Changing a minibinder against holo-[acyl-carrier-protein] synthase

The target is holo-[acyl-carrier-protein] synthase from Brockia lithotrophica.

Target sequence: MHIPLAVVGIGVDIVDNRRISEILARKPKLVARLLAPCEREQFPDEPRRQGEFLAGRFALKEATAKALGTGIGGRLRFHDVRVFRTPSGAPLVELSPEARRRFPVLLYATLSHERNYSVAFVLALRIDGSGTSDEA

Starting binder: MFEIFRRLLEERRAERELERYADRAEAILDRLERAPESERGRLKKELAEMLNGYVRVLKSGRIRDPRKRQRYIRQIIRLMERLERIMRRR

Structure prediction before any mutation:
């Protein structure tokens, strides 16, 4: 890689799977609030897996917001952070087109499901415009 | 003249800080590979602290040499990639 990079930030979030399951049981609209339409095909059919799935997505989205130096809301909404998986199974985090214009970043993400917790780390980098050489 | 010398000293101090954070992060990753479930939460919190410290130093601007700065950015990318592999395999 020869393109210079700069660090934007890092975010970590930890979510109790059981709390997500309890909220989902009372408020099934949580699925649509958390997941953008393009993400919903991934939502598991088996109810026992649904809480852990949503907890992981919530953790990744929160960690992304933290890495960008913002919270979820205003400038970055849950639907602006879209989570998929690479062929190797690693999380792939993408921003909506609108959010990409505000945050032109590269994202490195990890997600772990412990017995009762989902843990996410997100590193945000950008191409270093401030460090561009004087090539004239 | 004193400015140039001062900046070199600041850069060397920042490099030592980055190396310490990276060494600690690698030690925590080594422990995570072997840790029982009861310890993994604590270790991940400690790792977050080291990675946050590392990022804070990189953002401080004290690493003025562009080639050094890129080496340290690549180092934290490698730490993140290692973390992903550990978390996926477990």
């Amino acid at each position: 890689m020869h393109i210079p990079l700069a660090v934007v930030g890092i975010g970590v979030d930890i979510v109790d799977n059981r709390r997500i399951s309890e909220i989902l049981a009372r408020k099934p609209k949580l699925v649509a609030r958390l997941l953008a339409p393009c993400e919903r095909e991934q939502f598991p059919d088996e109810p026992r897996r649904q809480g852990e799935f949503l907890a992981g997505r919530f953790a990744l989205k929160e960690a992304t917001a933290k890495a960008l130096g913002t919270g979820i809301g205003g400038r970055l909404r849950f639907h602006d952070v879209r989570v998929f998986r690479t062929p190797s199974g690693a999380p792939l985090v993408e921003l909506s087109p609108e959010a990409r214009r505000r945050f032109p970043v590269l994202l490195y993400a990890t997600l772990s499901h412990e017995r009762n917790y989902s843990v996410a780390f997100v590193l945000a980098l950008r191409i270093d415009g401030s460090g561009t050489s004087d090539e004239a | 003249m004193f400015e140039i010398f001062r900046r070199l000293l600041e850069e060397r101090r920042a490099e030592r800080e980055l190396e310490r954070y990276a060494d600690r992060a690698e030690a925590i990753l080594d422990r995570l590979e072997r840790a029982p479930e009861s310890e993994r939460g604590r270790l991940k919190k400690e790792l977050a602290e080291m990675l946050n410290g590392y990022v804070r130093v990189l953002k401080s601007g004290r690493i003025r040499d562009p080639r050094k700065r890129q080496r340290y950015i690549r180092q934290i990318i490698r730490l993140m990639e290692r973390l992903e592999r550990i978390m996926r395999r477990r």

Every structure here, and every gain, loss or tie, is estimated by computation rather than measured.

Round 1. E84N is predicted to weaken binding. In the binder's third helix, E84 rests against target A90 and T110. The shorter, neutral asparagine hydrogen-bonds to T110 and the backbone of target A109, but lets go of A90. The new bonds may not repay the lost packing and the cost of taking polar groups out of water. The starting design remains the running best.

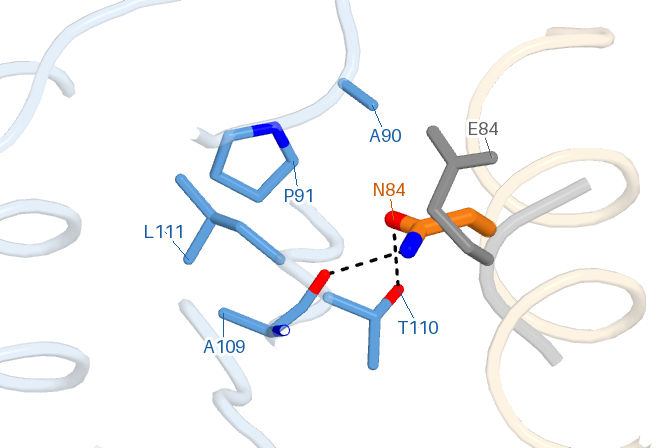
E84N near target A90, A109 and T110, with the old side chain gray, the new one orange and target residues blue. Throughout, dashed lines are the polar contacts of just the one model drawn; a bond that most other predictions lack is treated as absent in the text.

Round 2. With E37N and L83F together, predicted affinity is lower. In the second helix, E37 has a salt bridge and a backbone hydrogen bond to target R115, while asparagine holds no lasting contact. F83 keeps the leucine's contact with target F121 and adds V119, but binder I76 comes away from target L123 amid other shifts. Either the lost charge pair or the bulkier ring could be responsible, and neither change is kept.

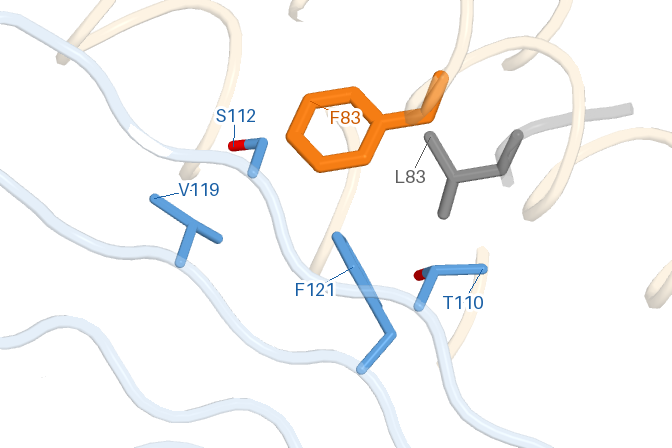
L83F beside target V119 and F121.

Round 3. A48G leaves predicted affinity about where it is. The alanine's methyl group, on the second helix, sits against target V12, whereas glycine only grazes V12 and F121. Binder K44 picks up F121, which may offset the loss. The methyl group appears dispensable, but with no gain the alanine stays.

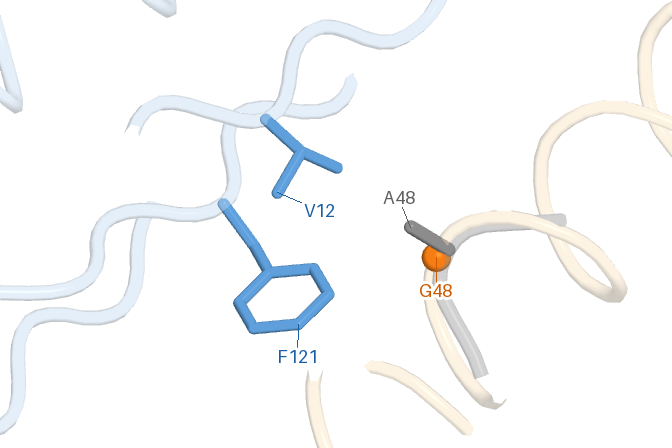
A48G facing target V12 and F121.

Round 4. The Q70M variant is predicted to bind more weakly. Q70, in the third helix, lies against target P4 and hydrogen-bonds to the backbone of L5. Methionine touches both residues but cannot replace that bond, which suggests that this stretch of target backbone favors a polar partner.

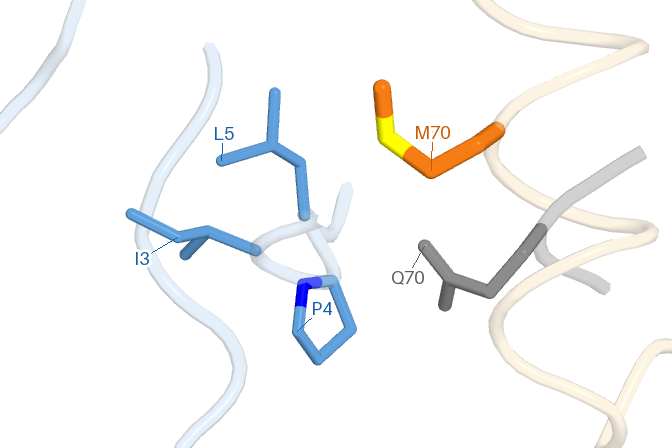
Q70M next to target I3, P4 and L5.

Round 5. Q70A is inferior by the score. Alanine is too short to keep either the packing on target P4 or the bond to L5. Taken with the methionine result, this points to glutamine supplying a useful combination of reach and hydrogen bonding, so Q70 stays.

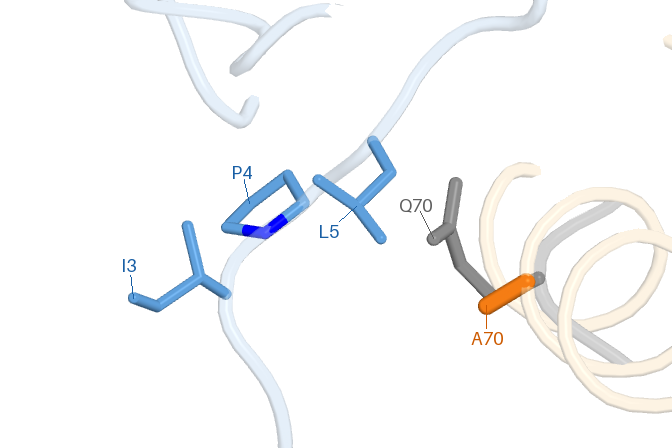
Q70A with target I3, P4 and L5.

Round 6. M87E is predicted to strengthen binding, and it becomes part of the running best. Late in the third helix, methionine touches target L111, S112, V119 and F121. Glutamate keeps only S112 and sits near the like charge of target E114. Binder K44 trades packing on V119 for packing on E114, while binder R40 loses its salt bridge to E114. Less hydrophobic contact and a possible repulsion would normally count against a change, so the contacts do not explain this gain.

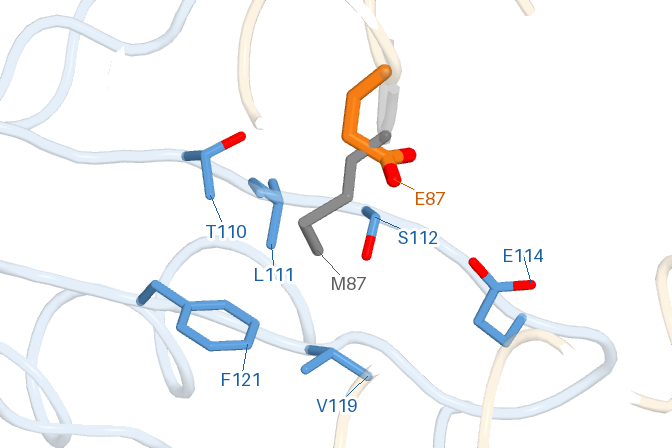
M87E among target L111, S112, E114, V119 and F121.

Round 7. Combining I77V and E87L makes predicted affinity much lower. I77, in the third helix, spans target Y108 and L125, but the smaller valine reaches only Y108. L87 lies against target T110 and S112, and binder R90 loses the salt bridge it makes with target E114 in the running best. A gap in the hydrophobic packing at 77 is a plausible cause, though this pair cannot establish it. Both changes are dropped.

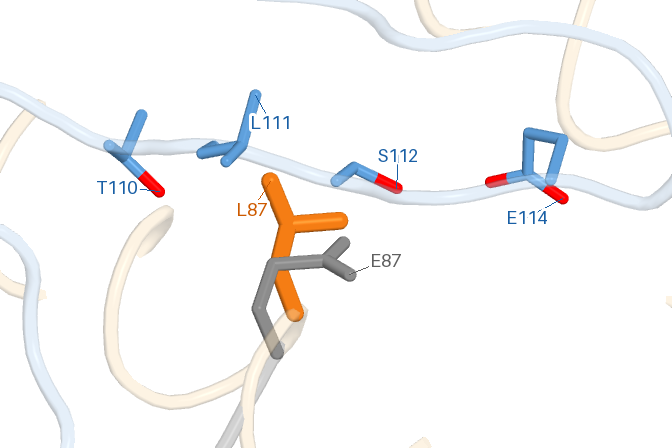
E87L near target T110, S112 and E114.

Round 8. E37D with L58V is about level by the score. The shorter aspartate gives up a hydrogen bond to the backbone of target R115 and only brushes that residue. Farther along the second helix, valine settles against target V7, which L58 hardly reaches in the running best. The effects may cancel or may both be small, and the running best is unchanged.

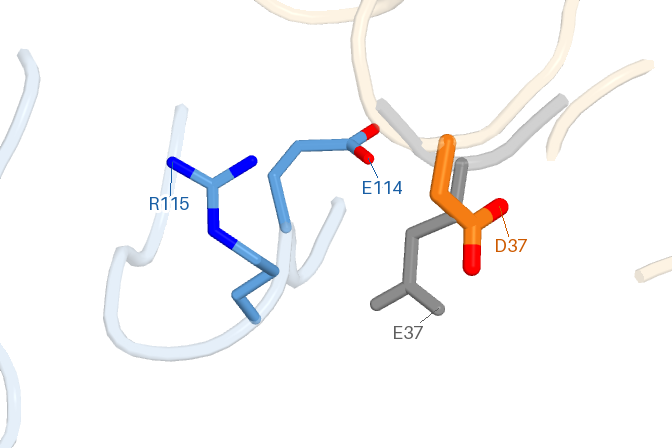
E37D beside target E114 and R115.

Round 9. Predicted affinity is lower with K59Q. This second-helix lysine both hydrogen-bonds to the backbone of target V8 and packs against that residue. Glutamine preserves the bond but loses the packing. Lysine's long hydrocarbon stem probably contributes, although its charge could matter too. K59 is retained.

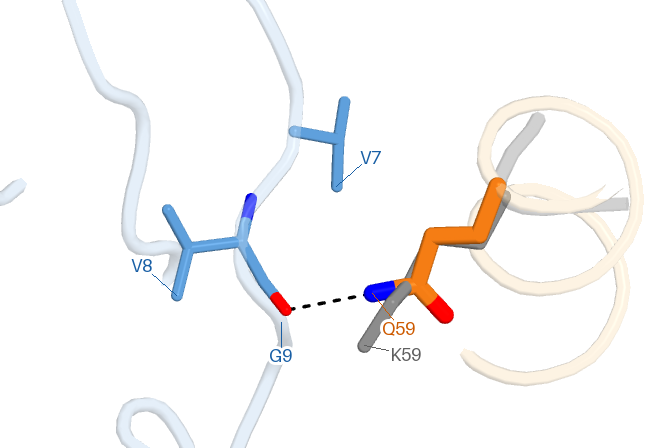
K59Q along target V7, V8 and G9.

Round 10. L51R together with I77N is far inferior by the score. In the running best, L51 on the second helix covers target I10 and F121, and I77 covers Y108 and L125. The variant cannot be placed on the target with confidence, so its contacts are unknown. Burying a charge and an amide against these largely hydrophobic patches would likely be costly, but the share of each is unclear.

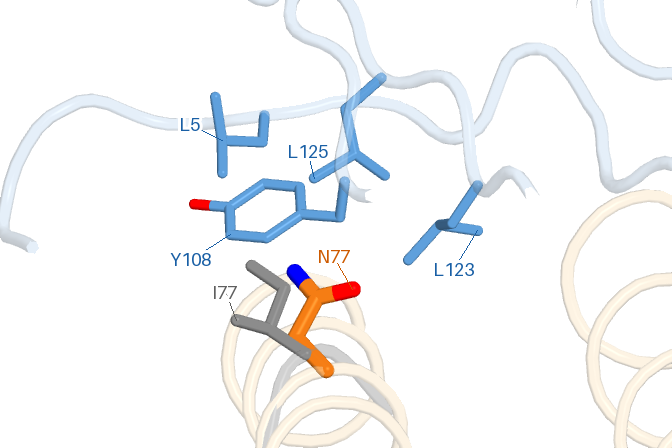
I77N near target Y108, L123 and L125, with the variant laid onto the earlier design's pose.

Round 11. The pair R40K and I77F is predicted to weaken binding greatly. R40, on the second helix, normally leans on target E114, and I77 on Y108 and L125. No reliable binding pose emerges for the variant. Since lysine preserves the charge at 40, a ring too bulky for the space at 77 is the likelier explanation, though it is not tested alone. R40 and I77 stay.

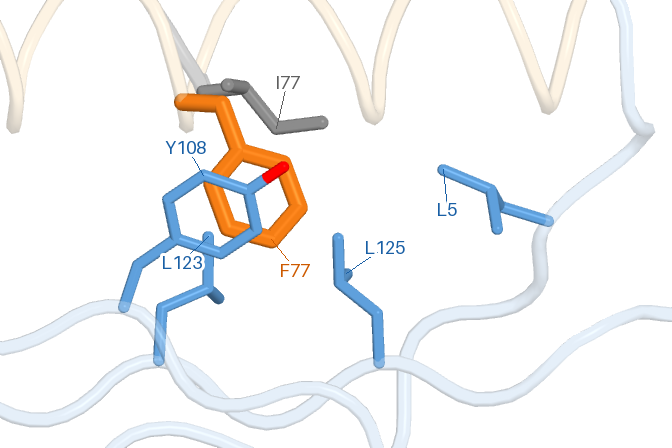
I77F near target Y108, L123 and L125, with the variant superimposed on the earlier design's pose.

Round 12. A binder carrying I76V and E87Q is predicted to bind more weakly. Valine at 76, in the third helix, nearly loses the isoleucine's contact with target L123. Q87 hydrogen-bonds to target T110 and S112 and removes the like charge near E114, yet binder R90 loses its salt bridge to E114. The thinner packing or the missing bridge may outweigh the new bonds, and neither change is adopted.

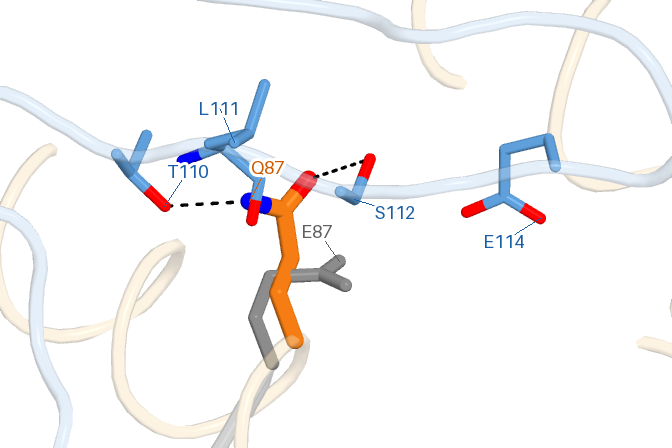
E87Q facing target T110, S112 and E114.

Round 13. I76L plus R90K makes little difference to predicted affinity. Leucine packs against target L123 as isoleucine does, and lysine at the binder's C-terminus keeps the salt bridge to target E114. Each preserves the chemistry and contact of the residue it replaces, which fits the tie. The running best keeps I76 and R90.

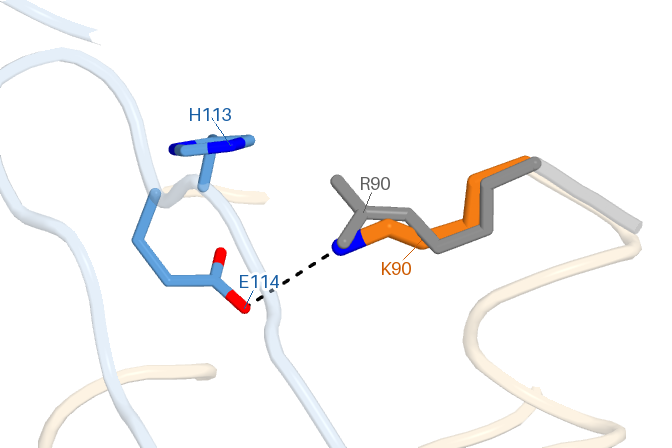
R90K beside target H113 and E114.

Round 14. With G41L and N52Q, the binder is predicted to bind much more tightly, and both second-helix changes enter the running best. G41 only skims target E114, whereas leucine reaches a hydrophobic patch formed by target I14 and Y117. N52 makes just glancing contact with target I10 and V12, while the longer glutamine packs against I10. Binder R40 also regains its salt bridge to E114, and binder K44 its contact with target V119. Covering unused hydrophobic surface is a reasonable explanation, but neither change can take the credit alone.

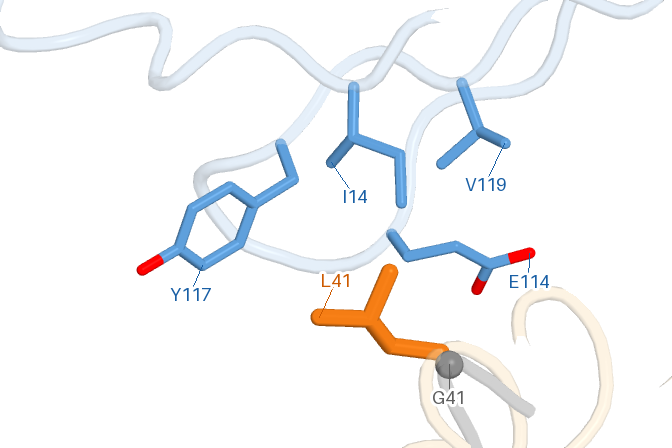
G41L among target I14, E114, Y117 and V119.

Round 15. L83N with E84N gives lower predicted affinity than the new running best. L83 packs against target T110 and F121, while N83 hydrogen-bonds to T110 and leaves F121. N84 keeps target A90, adds T110 and bonds to the backbone of A109. Elsewhere, binder L41 slips off target I14, and binder K44 loses its polar links to target S112 and E114. As in round 1, new hydrogen bonds here seem insufficient to cover what is lost, and the pair is discarded.

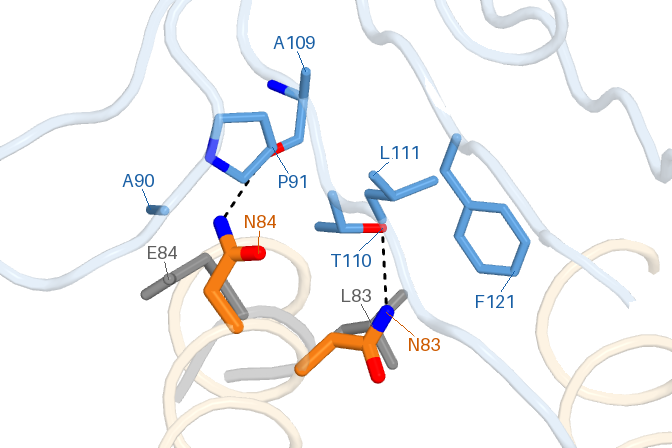
L83N and E84N near target A90, A109, T110 and F121.

Round 16. Predicted affinity holds roughly steady with E87L and R90Q. Leucine adds packing on target T110 and removes the like charge near E114, while the salt bridges from binder positions 90 and 40 to E114 both disappear. Those bridges are therefore not indispensable in this setting. The tie also casts suspicion on I77V for the large drop in round 7, although the surrounding sequence differs. Neither change is carried forward.

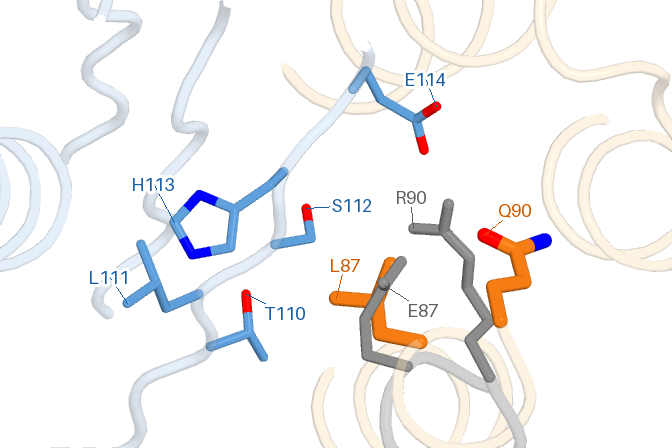
E87L and R90Q near target T110, S112 and E114.

Round 17. K44L paired with E84N has essentially no effect on predicted affinity. K44 hydrogen-bonds to target S112, forms a salt bridge with E114 and packs against V119 and F121. Leucine gives up the polar links but packs on S112, V119 and F121. N84 again trades target A90 for bonds to A109 and T110. Since E84N alone is unfavorable in round 1, the leucine or shifts elsewhere, such as binder Q52 reaching target V12, may be compensating. The running best stands.

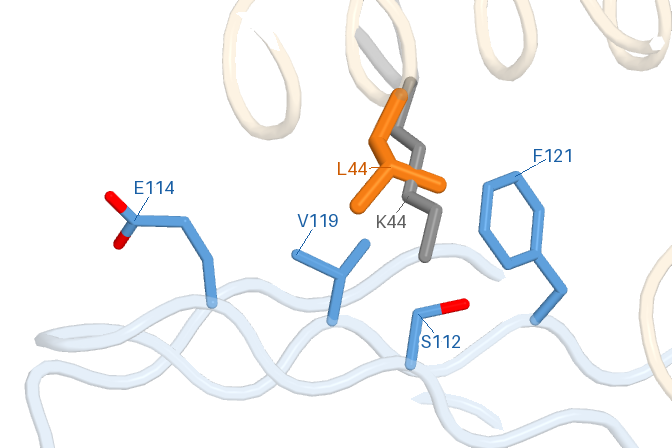
K44L among target S112, E114, V119 and F121.

The best design overall is the one from round 14, carrying G41L, N52Q and M87E. It is far superior to the start by the score, and its interface is predicted with confidence.

Final binder: MFEIFRRLLEERRAERELERYADRAEAILDRLERAPESERLRLKKELAEMLQGYVRVLKSGRIRDPRKRQRYIRQIIRLMERLERIERRR

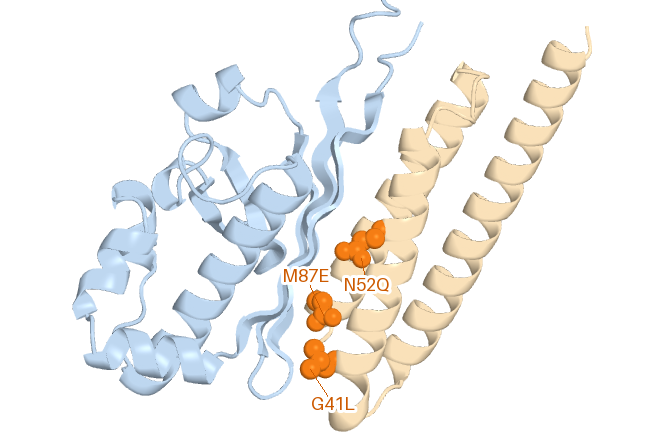
The final complex, with the target pale blue, the binder pale orange and side chains that differ from the start as orange spheres.

The predictions favor a binder whose second and third helices lay well-fitted hydrophobic side chains across the target's strands. Binder L47, L51 and V55 cover target F121, I10 and V7, while binder I73, I76, M80 and L83 cover the surface running from target L5 through L123 to F121. Binder position 77 appears to want isoleucine against target Y108 and L125: every variant with a smaller, larger or polar residue there fares much worse, though each has a second change. The largest predicted gain comes from leucine at 41, over target I14 and Y117, together with glutamine at 52, against I10.

Around that core, the predictions favor long polar side chains that also pack: binder Q70 at target P4 and L5, K59 at V8, and E84 at A90. Glutamate is preferred to methionine at binder position 87, for reasons the contacts leave open. Binder R40, K44 and R90 pair with target E114, but those salt bridges can be traded away in some combinations. The things to avoid appear to be charged or polar residues in the hydrophobic core, shortening a side chain until it loses a core contact, and giving up packing just to add hydrogen bonds.